The target was a bacterial ketosteroid isomerase-related protein.

Target sequence: MRNIETVNTYLDGFRKNDHEQILSCLTDDIRWTVFGGFQVTGKEAYDRNIDGAPVFIDPPELEVVRMVEQGDVVMAELVGVAKRAAGGEMRMSMAEVFVMREGKIAERRAWVVELKENDFR

Starting nanobody, numbered sequentially along the chain: EVQLVESGGGLVQPGGSLTLSCAASGFTFSIFDMAWYRQAPGKKRELVAGIFTDGDTDYMDSVKGRFTISRDNAKNSVYLQMNSLRAEDTAVYYCAAYLSTGIDTFSYWGQGTLVTVSS

Predicted structure:
Amino acid sequence: MRNIETVNTYLDGFRKNDHEQILSCLTDDIRWTVFGGFQVTGKEAYDRNIDGAPVFIDPPELEVVRMVEQGDVVMAELVGVAKRAAGGEMRMSMAEVFVMREGKIAERRAWVVELKENDFR
Amino acid sequence: EVQLVESGGGLVQPGGSLTLSCAASGFTFSIFDMAWYRQAPGKKRELVAGIFTDGDTDYMDSVKGRFTISRDNAKNSVYLQMNSLRAEDTAVYYCAAYLSTGIDTFSYWGQGTLVTVSS
């Protein structure tokens, strides 16, 4: 199975809010870094922190703009849109680097930019 | 190491006022959106008010005009001014910090502070 397929299965898990599908794509020692924000290590900590406050009505609508694989690295550019529970929406542009090990995600490195007046769409 | 500590809860008469405070530490406060949630006995936890990093605010319909959320990034704090309190506002109030990563939402939660509106 190509590493891109594993990353797409992982992303599909978020579209469905399917924690088992999401976690099945990860190594036990997964390290998640959001630069400028936080870092989390391990599946338990990962799972505990990915389904926090229900500030959005539905899971985010995700569009994969592009995805490339070289060796054990998958890089993706995404756009996300989420509807806020109190009204309105949040739009984001994202760059994600997935470091793979034995067909699973061992490291997720993320850069997230909220789009407001500089929406560029 | 991350902490959200609520304070200011208590017993108040109908029509009264309370100010809730939430002090944050252990993370970069200025990039997180902040919210107050509440959970009344026998009910699901519900969003009360949110304040985004740019200062925009949102409120549930039943508290509009009565509650005001604000934040002070210099003090790593978020506040909820509650006026014209009603019995139905009785709940444990939770401070939450969240960051949408676009793919998912990352959050921290406080321990809660009890607000009781009763004569």

All structures and binding outcomes described here were predicted by computation, and none was measured in an assay.

## Step 1: S100I/F106V

Both edits fell in the nanobody's CDR3 loop, where S100 lay against target F56, M90 and M92, and F106 against target W32, F38, V40 and N49. The pair was predicted to weaken binding. The variant could not be placed reliably on the target, so neither the bulkier residue at 100 nor the lost ring at 106 could be singled out.

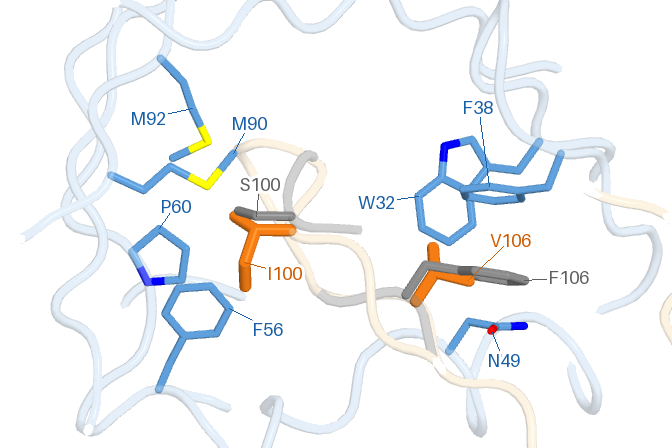
S100I/F106V near target W32, F38, F56 and M92, with old side chains in gray, new ones in orange and target residues in blue. Here and below, any dashes link polar atoms that lie close in one sampled model; only those that persist from model to model count as bonds in the text.

## Step 2: I31L/S100K

I31L altered a CDR1 residue that grazed target G36 and G37, while S100K replaced the serine beside target F56, M90 and M92. Predicted binding was reduced, and no dependable pose emerged. A lysine may have been costly among those nonpolar side chains, although its effect was not separated from that of I31L.

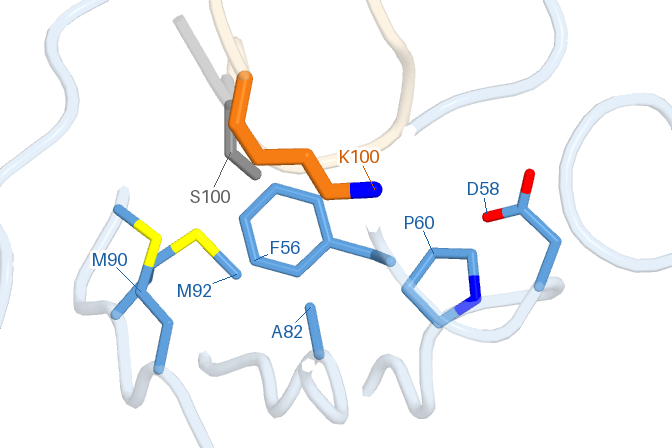
S100K beside target F56, M90 and M92.

## Step 3: F52W/G102F

This step enlarged F52 in CDR2, which rested on target R84, and G102 in CDR3, which lightly touched target P60, L62, M92, M94 and V112. The variant ranked lower than the starting design. Its binding mode was uncertain, but the closely surrounded glycine may have left too little room for a ring.

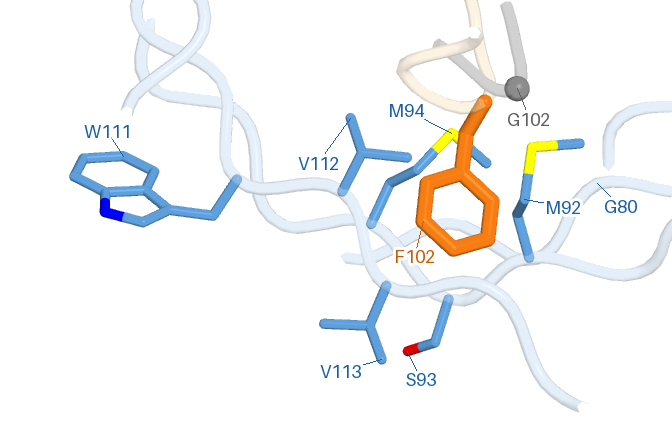
G102F laid onto the earlier design's pose, among target M92, M94 and V112.

## Step 4: F106L

The CDR3 phenylalanine that contacted target W32, F38, V40 and N49 was changed on its own to leucine. This edit was predicted to be deleterious. Although the model gave no trustworthy contacts, the result suggested that this partly aromatic patch needed more than a smaller aliphatic side chain could supply.

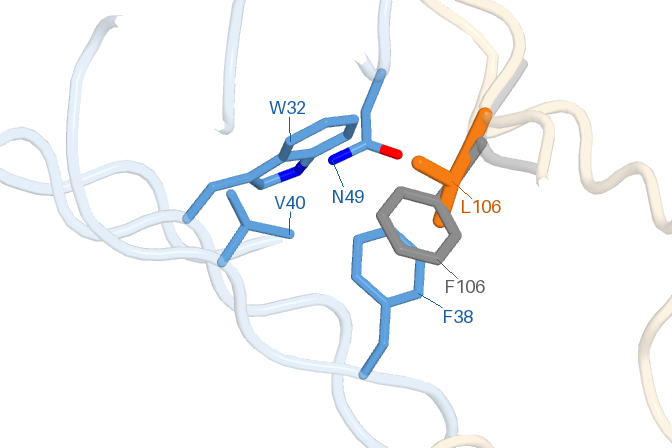
F106L facing target W32, F38, V40 and N49.

## Step 5: I31D/T105H

I31D placed a charge in CDR1 near target G36 and G37, and T105H replaced a CDR3 threonine that leaned on target F56. Together they reduced predicted binding. With the pose unresolved, the cause remained open, and the starting sequence was still the working design.

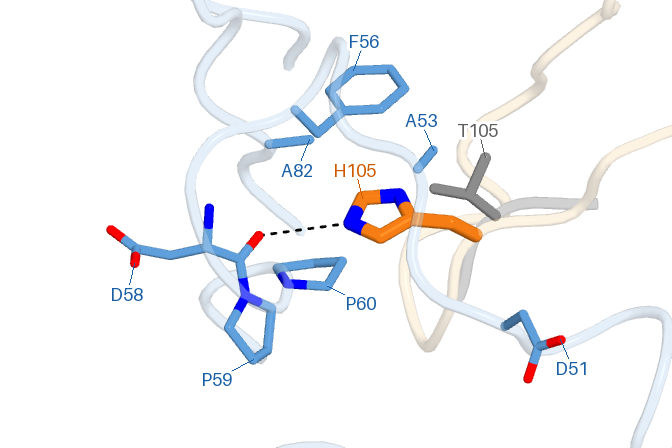
T105H near target D51, A53, F56 and D58.

## Step 6: D104G

In CDR3, D104 sat against target F14 and W32 and formed a salt bridge with target R108. Removing its side chain left predicted binding essentially unchanged, and the edit was not kept. The glycine made only glancing contacts and binder F106 lost target W32, but binder I103 now lay against target R108 and hydrogen-bonded to it through the backbone. The salt bridge thus appeared dispensable, perhaps because the loop could engage the arginine in another way.

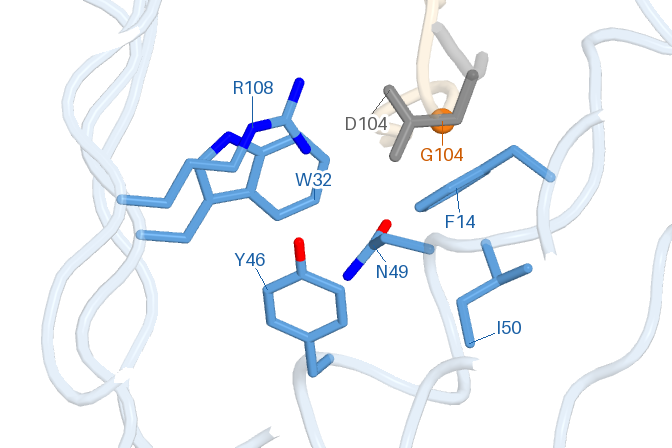
D104G among target F14, W32, N49 and R108.

## Step 7: S100N/D104N

Asparagine replaced both S100, next to target F56, M90 and M92, and D104, the partner of target R108. Predicted binding improved, and this variant became the working design.

N100 retained target F56 and M92, while N104 stayed against target F14 and W32 and exchanged the salt bridge for a hydrogen bond to R108. In CDR2, F52 gained target V55 and F56, and D56 paired with target R84. A neutral amide may have been easier to bury beside aromatic rings than a carboxylate, but neither edit was tested alone.

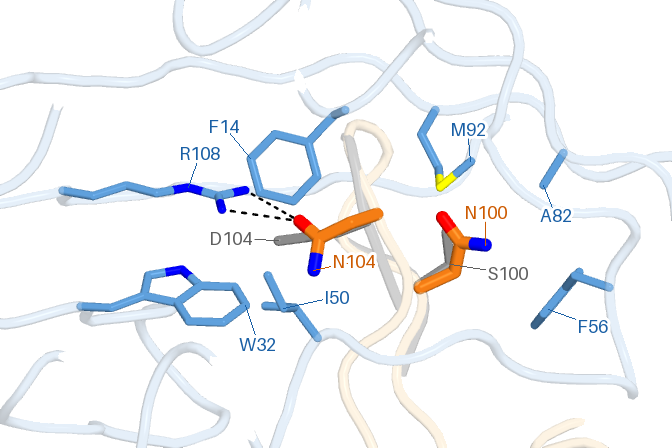
S100N/D104N with target F14, W32, F56, M92 and R108.

## Step 8: Y98E

Glutamate was substituted for Y98, a CDR3 residue that covered target A53 and V55. The variant ranked far lower than the working design. E98 found no stable partner and the pose shifted, breaking the bridge from binder D56 to target R84 and a backbone hydrogen bond from binder S107 to target N49. This small nonpolar surface probably offered a carboxylate nothing in return for displaced water.

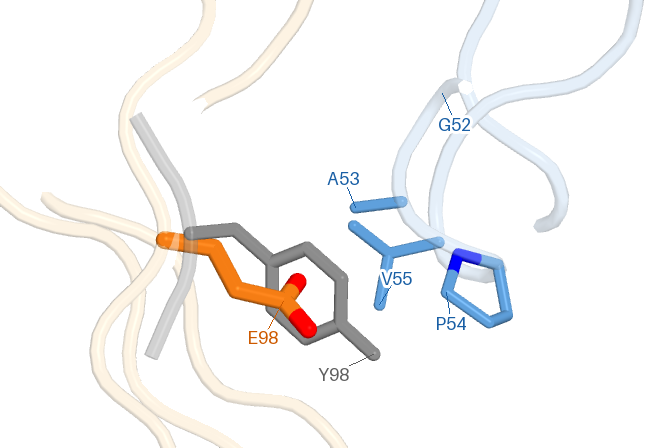
Y98E beside target A53, P54 and V55.

## Step 9: D58I

The binder's D58, which met target A86 from CDR2, became isoleucine. The edit was predicted to be neutral and was not carried forward. I58 only brushed target V55 and A86. Binder T28 gained hydrogen bonds to the backbone of target G36 and G37, while binder D56 lost its salt bridge, so gains and losses may have cancelled.

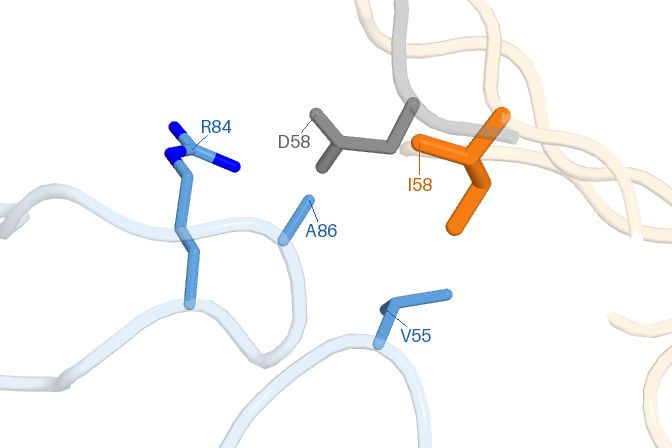
D58I near target V55, R84 and A86.

## Step 10: F106L

Leucine again replaced the ring lying against target W32, F38, V40 and N49, now in the presence of N100 and N104. Predicted binding fell sharply. L106 reached target F38 and N49 but no longer W32 or V40, and neighbouring binder S107 lost its backbone hydrogen bond to target N49. Taken with step 4, this implied that the broad phenyl ring was needed to span the patch.

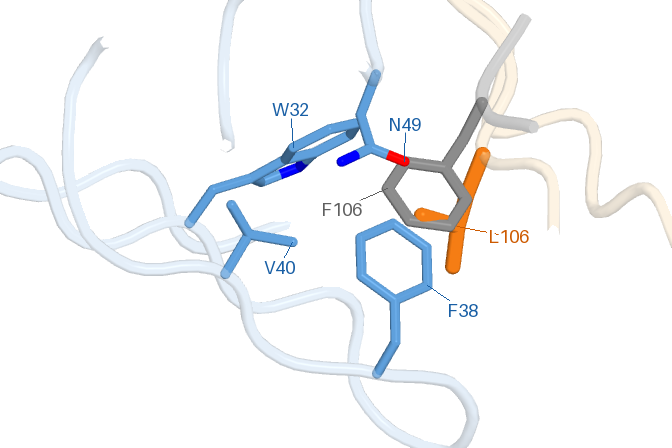
F106L with target W32, F38, V40 and N49.

## Step 11: F32S/D54E

F32S removed a CDR1 ring that skimmed target G37 and F38, and D54E lengthened the CDR2 acid paired with target K116. The combination was predicted to weaken binding. S32 made no lasting contact, and E54 sat near target E114 in place of the former salt bridge. Repulsion between the acids was a plausible cause, though loss of the ring could also have contributed.

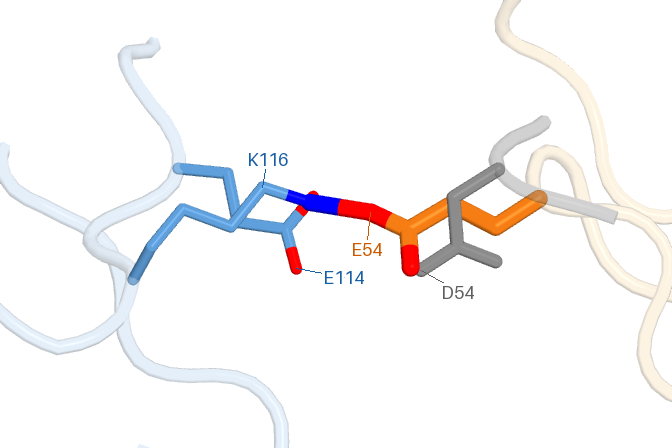
D54E near target E114 and K116.

## Step 12: T28P/L99F

The residues edited were T28 in CDR1, in marginal contact with target G36 and G37, and L99 in CDR3, which touched target F38. The variant ranked higher and became the working design. P28 settled against target G37, and F99 reached target V34 and V112 as well as F38. The larger ring probably covered this hydrophobic surface more fully, and proline may have stiffened CDR1, but their contributions could not be separated.

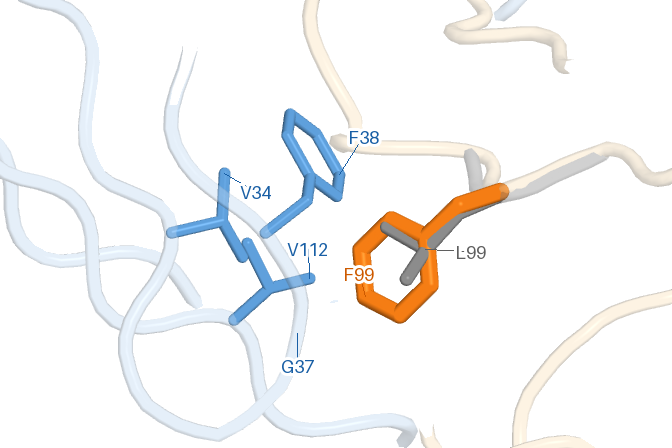
L99F among target V34, F38 and V112.

## Step 13: F32I/T105H

Both positions made only slight contact in the working design, binder F32 with target G37 and F38, and binder T105 with target N49 and G52. The pair was predicted to be strongly deleterious. I32 had no steady partner, H105 lay against the target's D58, and binder F99 lost target V34 and V112. Histidine may have been too bulky for this part of CDR3, consistent with step 5, although it was accompanied by a CDR1 edit both times.

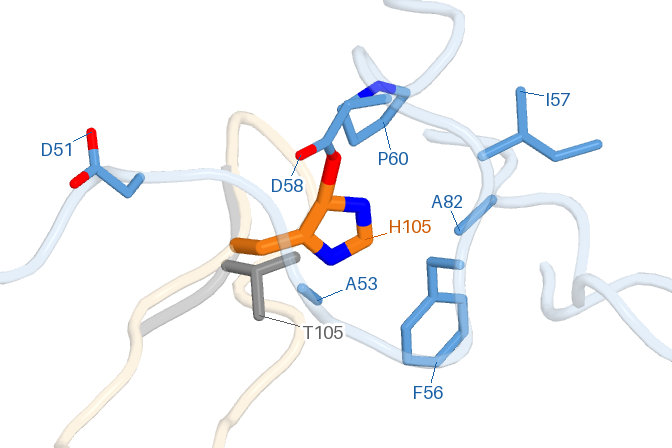
T105H beside target A53, F56 and D58.

## Step 14: D58Y/T101R

Tyrosine replaced binder D58, by then against target F56, and arginine replaced T101 in CDR3, which contacted target W32. Predicted binding was reduced. Y58 met target V55, while R101 ran along target M90, M92 and V112 and formed a salt bridge with target E114. However, the pose moved, and contacts were lost at binder P28, L47 and F52. The new interactions apparently did not repay the cost of accommodating the larger side chains.

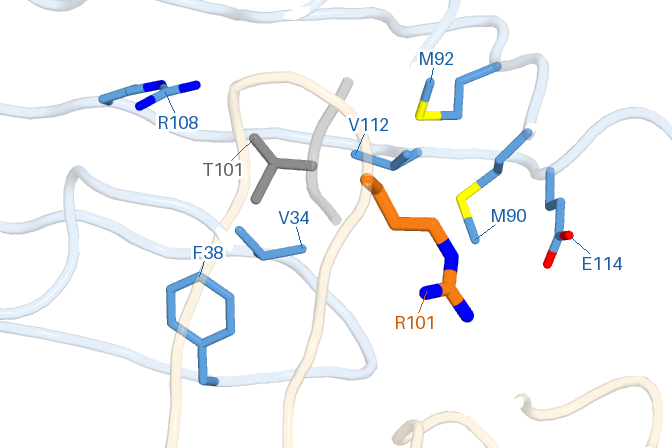
T101R with target M90, M92, V112 and E114.

## Step 15: Y98I

The CDR3 tyrosine over target A53 and V55 was exchanged for isoleucine. This edit was predicted to strengthen binding and was retained. I98 kept the contact with target V55, while binder F52 gained target M90 and binder I103 gained target L78. Alongside Y98E, this suggested a preference for nonpolar residues, with a compact one perhaps letting the surrounding loops sit closer.

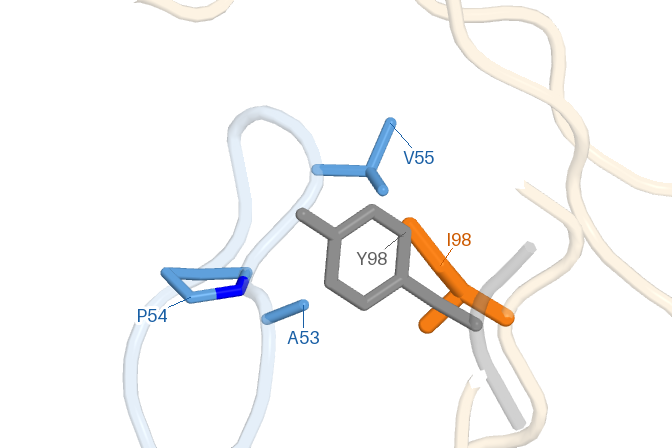
Y98I next to target A53, P54 and V55.

## Step 16: D33I

D33 in CDR1, which only just reached target M90, was changed to isoleucine. Predicted binding improved, and the edit joined the working design. I33 nestled against target F56 and M90, and binder N100 regained target F56 as binder L47 and D58 lost it. Replacing a charge with a hydrocarbon side chain probably suited this phenylalanine and methionine surface.

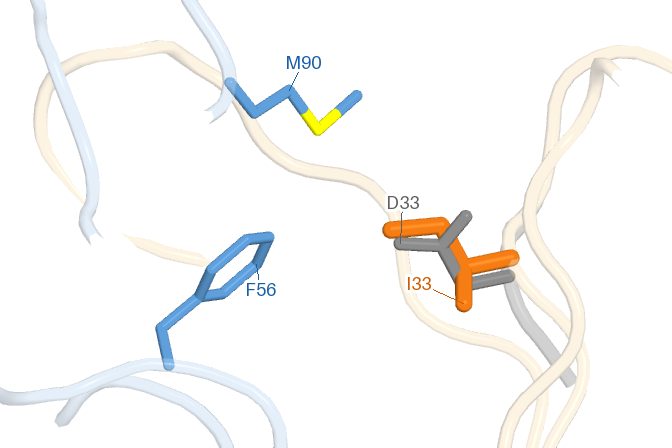
D33I beside target F56 and M90.

## The resulting design

The best design carried T28P/D33I/Y98I/L99F/S100N/D104N. It ranked far higher than the start, and its interface was modelled with confidence.

Final sequence: EVQLVESGGGLVQPGGSLTLSCAASGFPFSIFIMAWYRQAPGKKRELVAGIFTDGDTDYMDSVKGRFTISRDNAKNSVYLQMNSLRAEDTAVYYCAAIFNTGINTFSYWGQGTLVTVSS

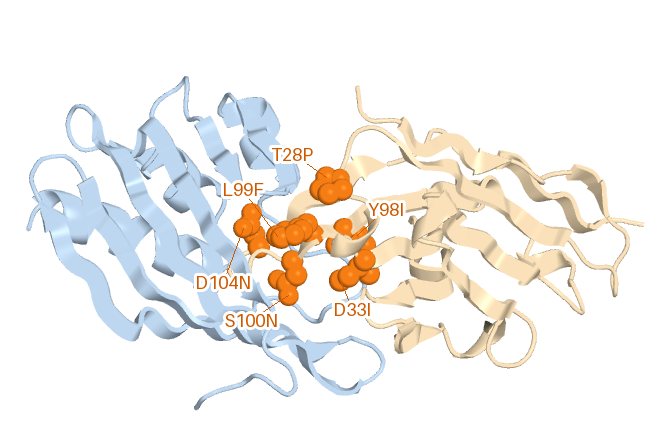
The final complex, with the target in pale blue, the binder in pale orange and side chains that differ from the start as orange spheres.

## What the target required of a binder

The predictions favored an interface carried mainly by CDR3. Binder I103 occupied a largely hydrophobic pocket lined by target L11, F14, L62, L78, M94 and E96, although it was never varied. The clearest requirement was an aromatic ring at binder position 106, against target W32, F38 and V40, where leucine ranked lower in both backgrounds. Single edits also supported isoleucine at 98, near target A53 and V55, and at 33, against target F56 and M90. Proline at 28 with phenylalanine at 99, and asparagines at 100 and 104, were favored as pairs.

Polar contacts complemented this packing. Binder position 104 did not need a charge to engage target R108, and a small threonine at 105 hydrogen-bonded to the backbone of target D51 and A53. In CDR2, D54 paired with target K116, and D56 and D58 with target R84, although binder D58 had been replaceable in an earlier background.

The predictions disfavored acids at binder positions 33 and 98. Less certainly, because each came with another edit, they also argued against lysine or isoleucine at 100, bulky residues at 101, 102 and 105, and a longer acid at 54 near target E114. Overall, they favored nonpolar side chains sized to the target's hydrophobic patches, placed without disturbing the pose.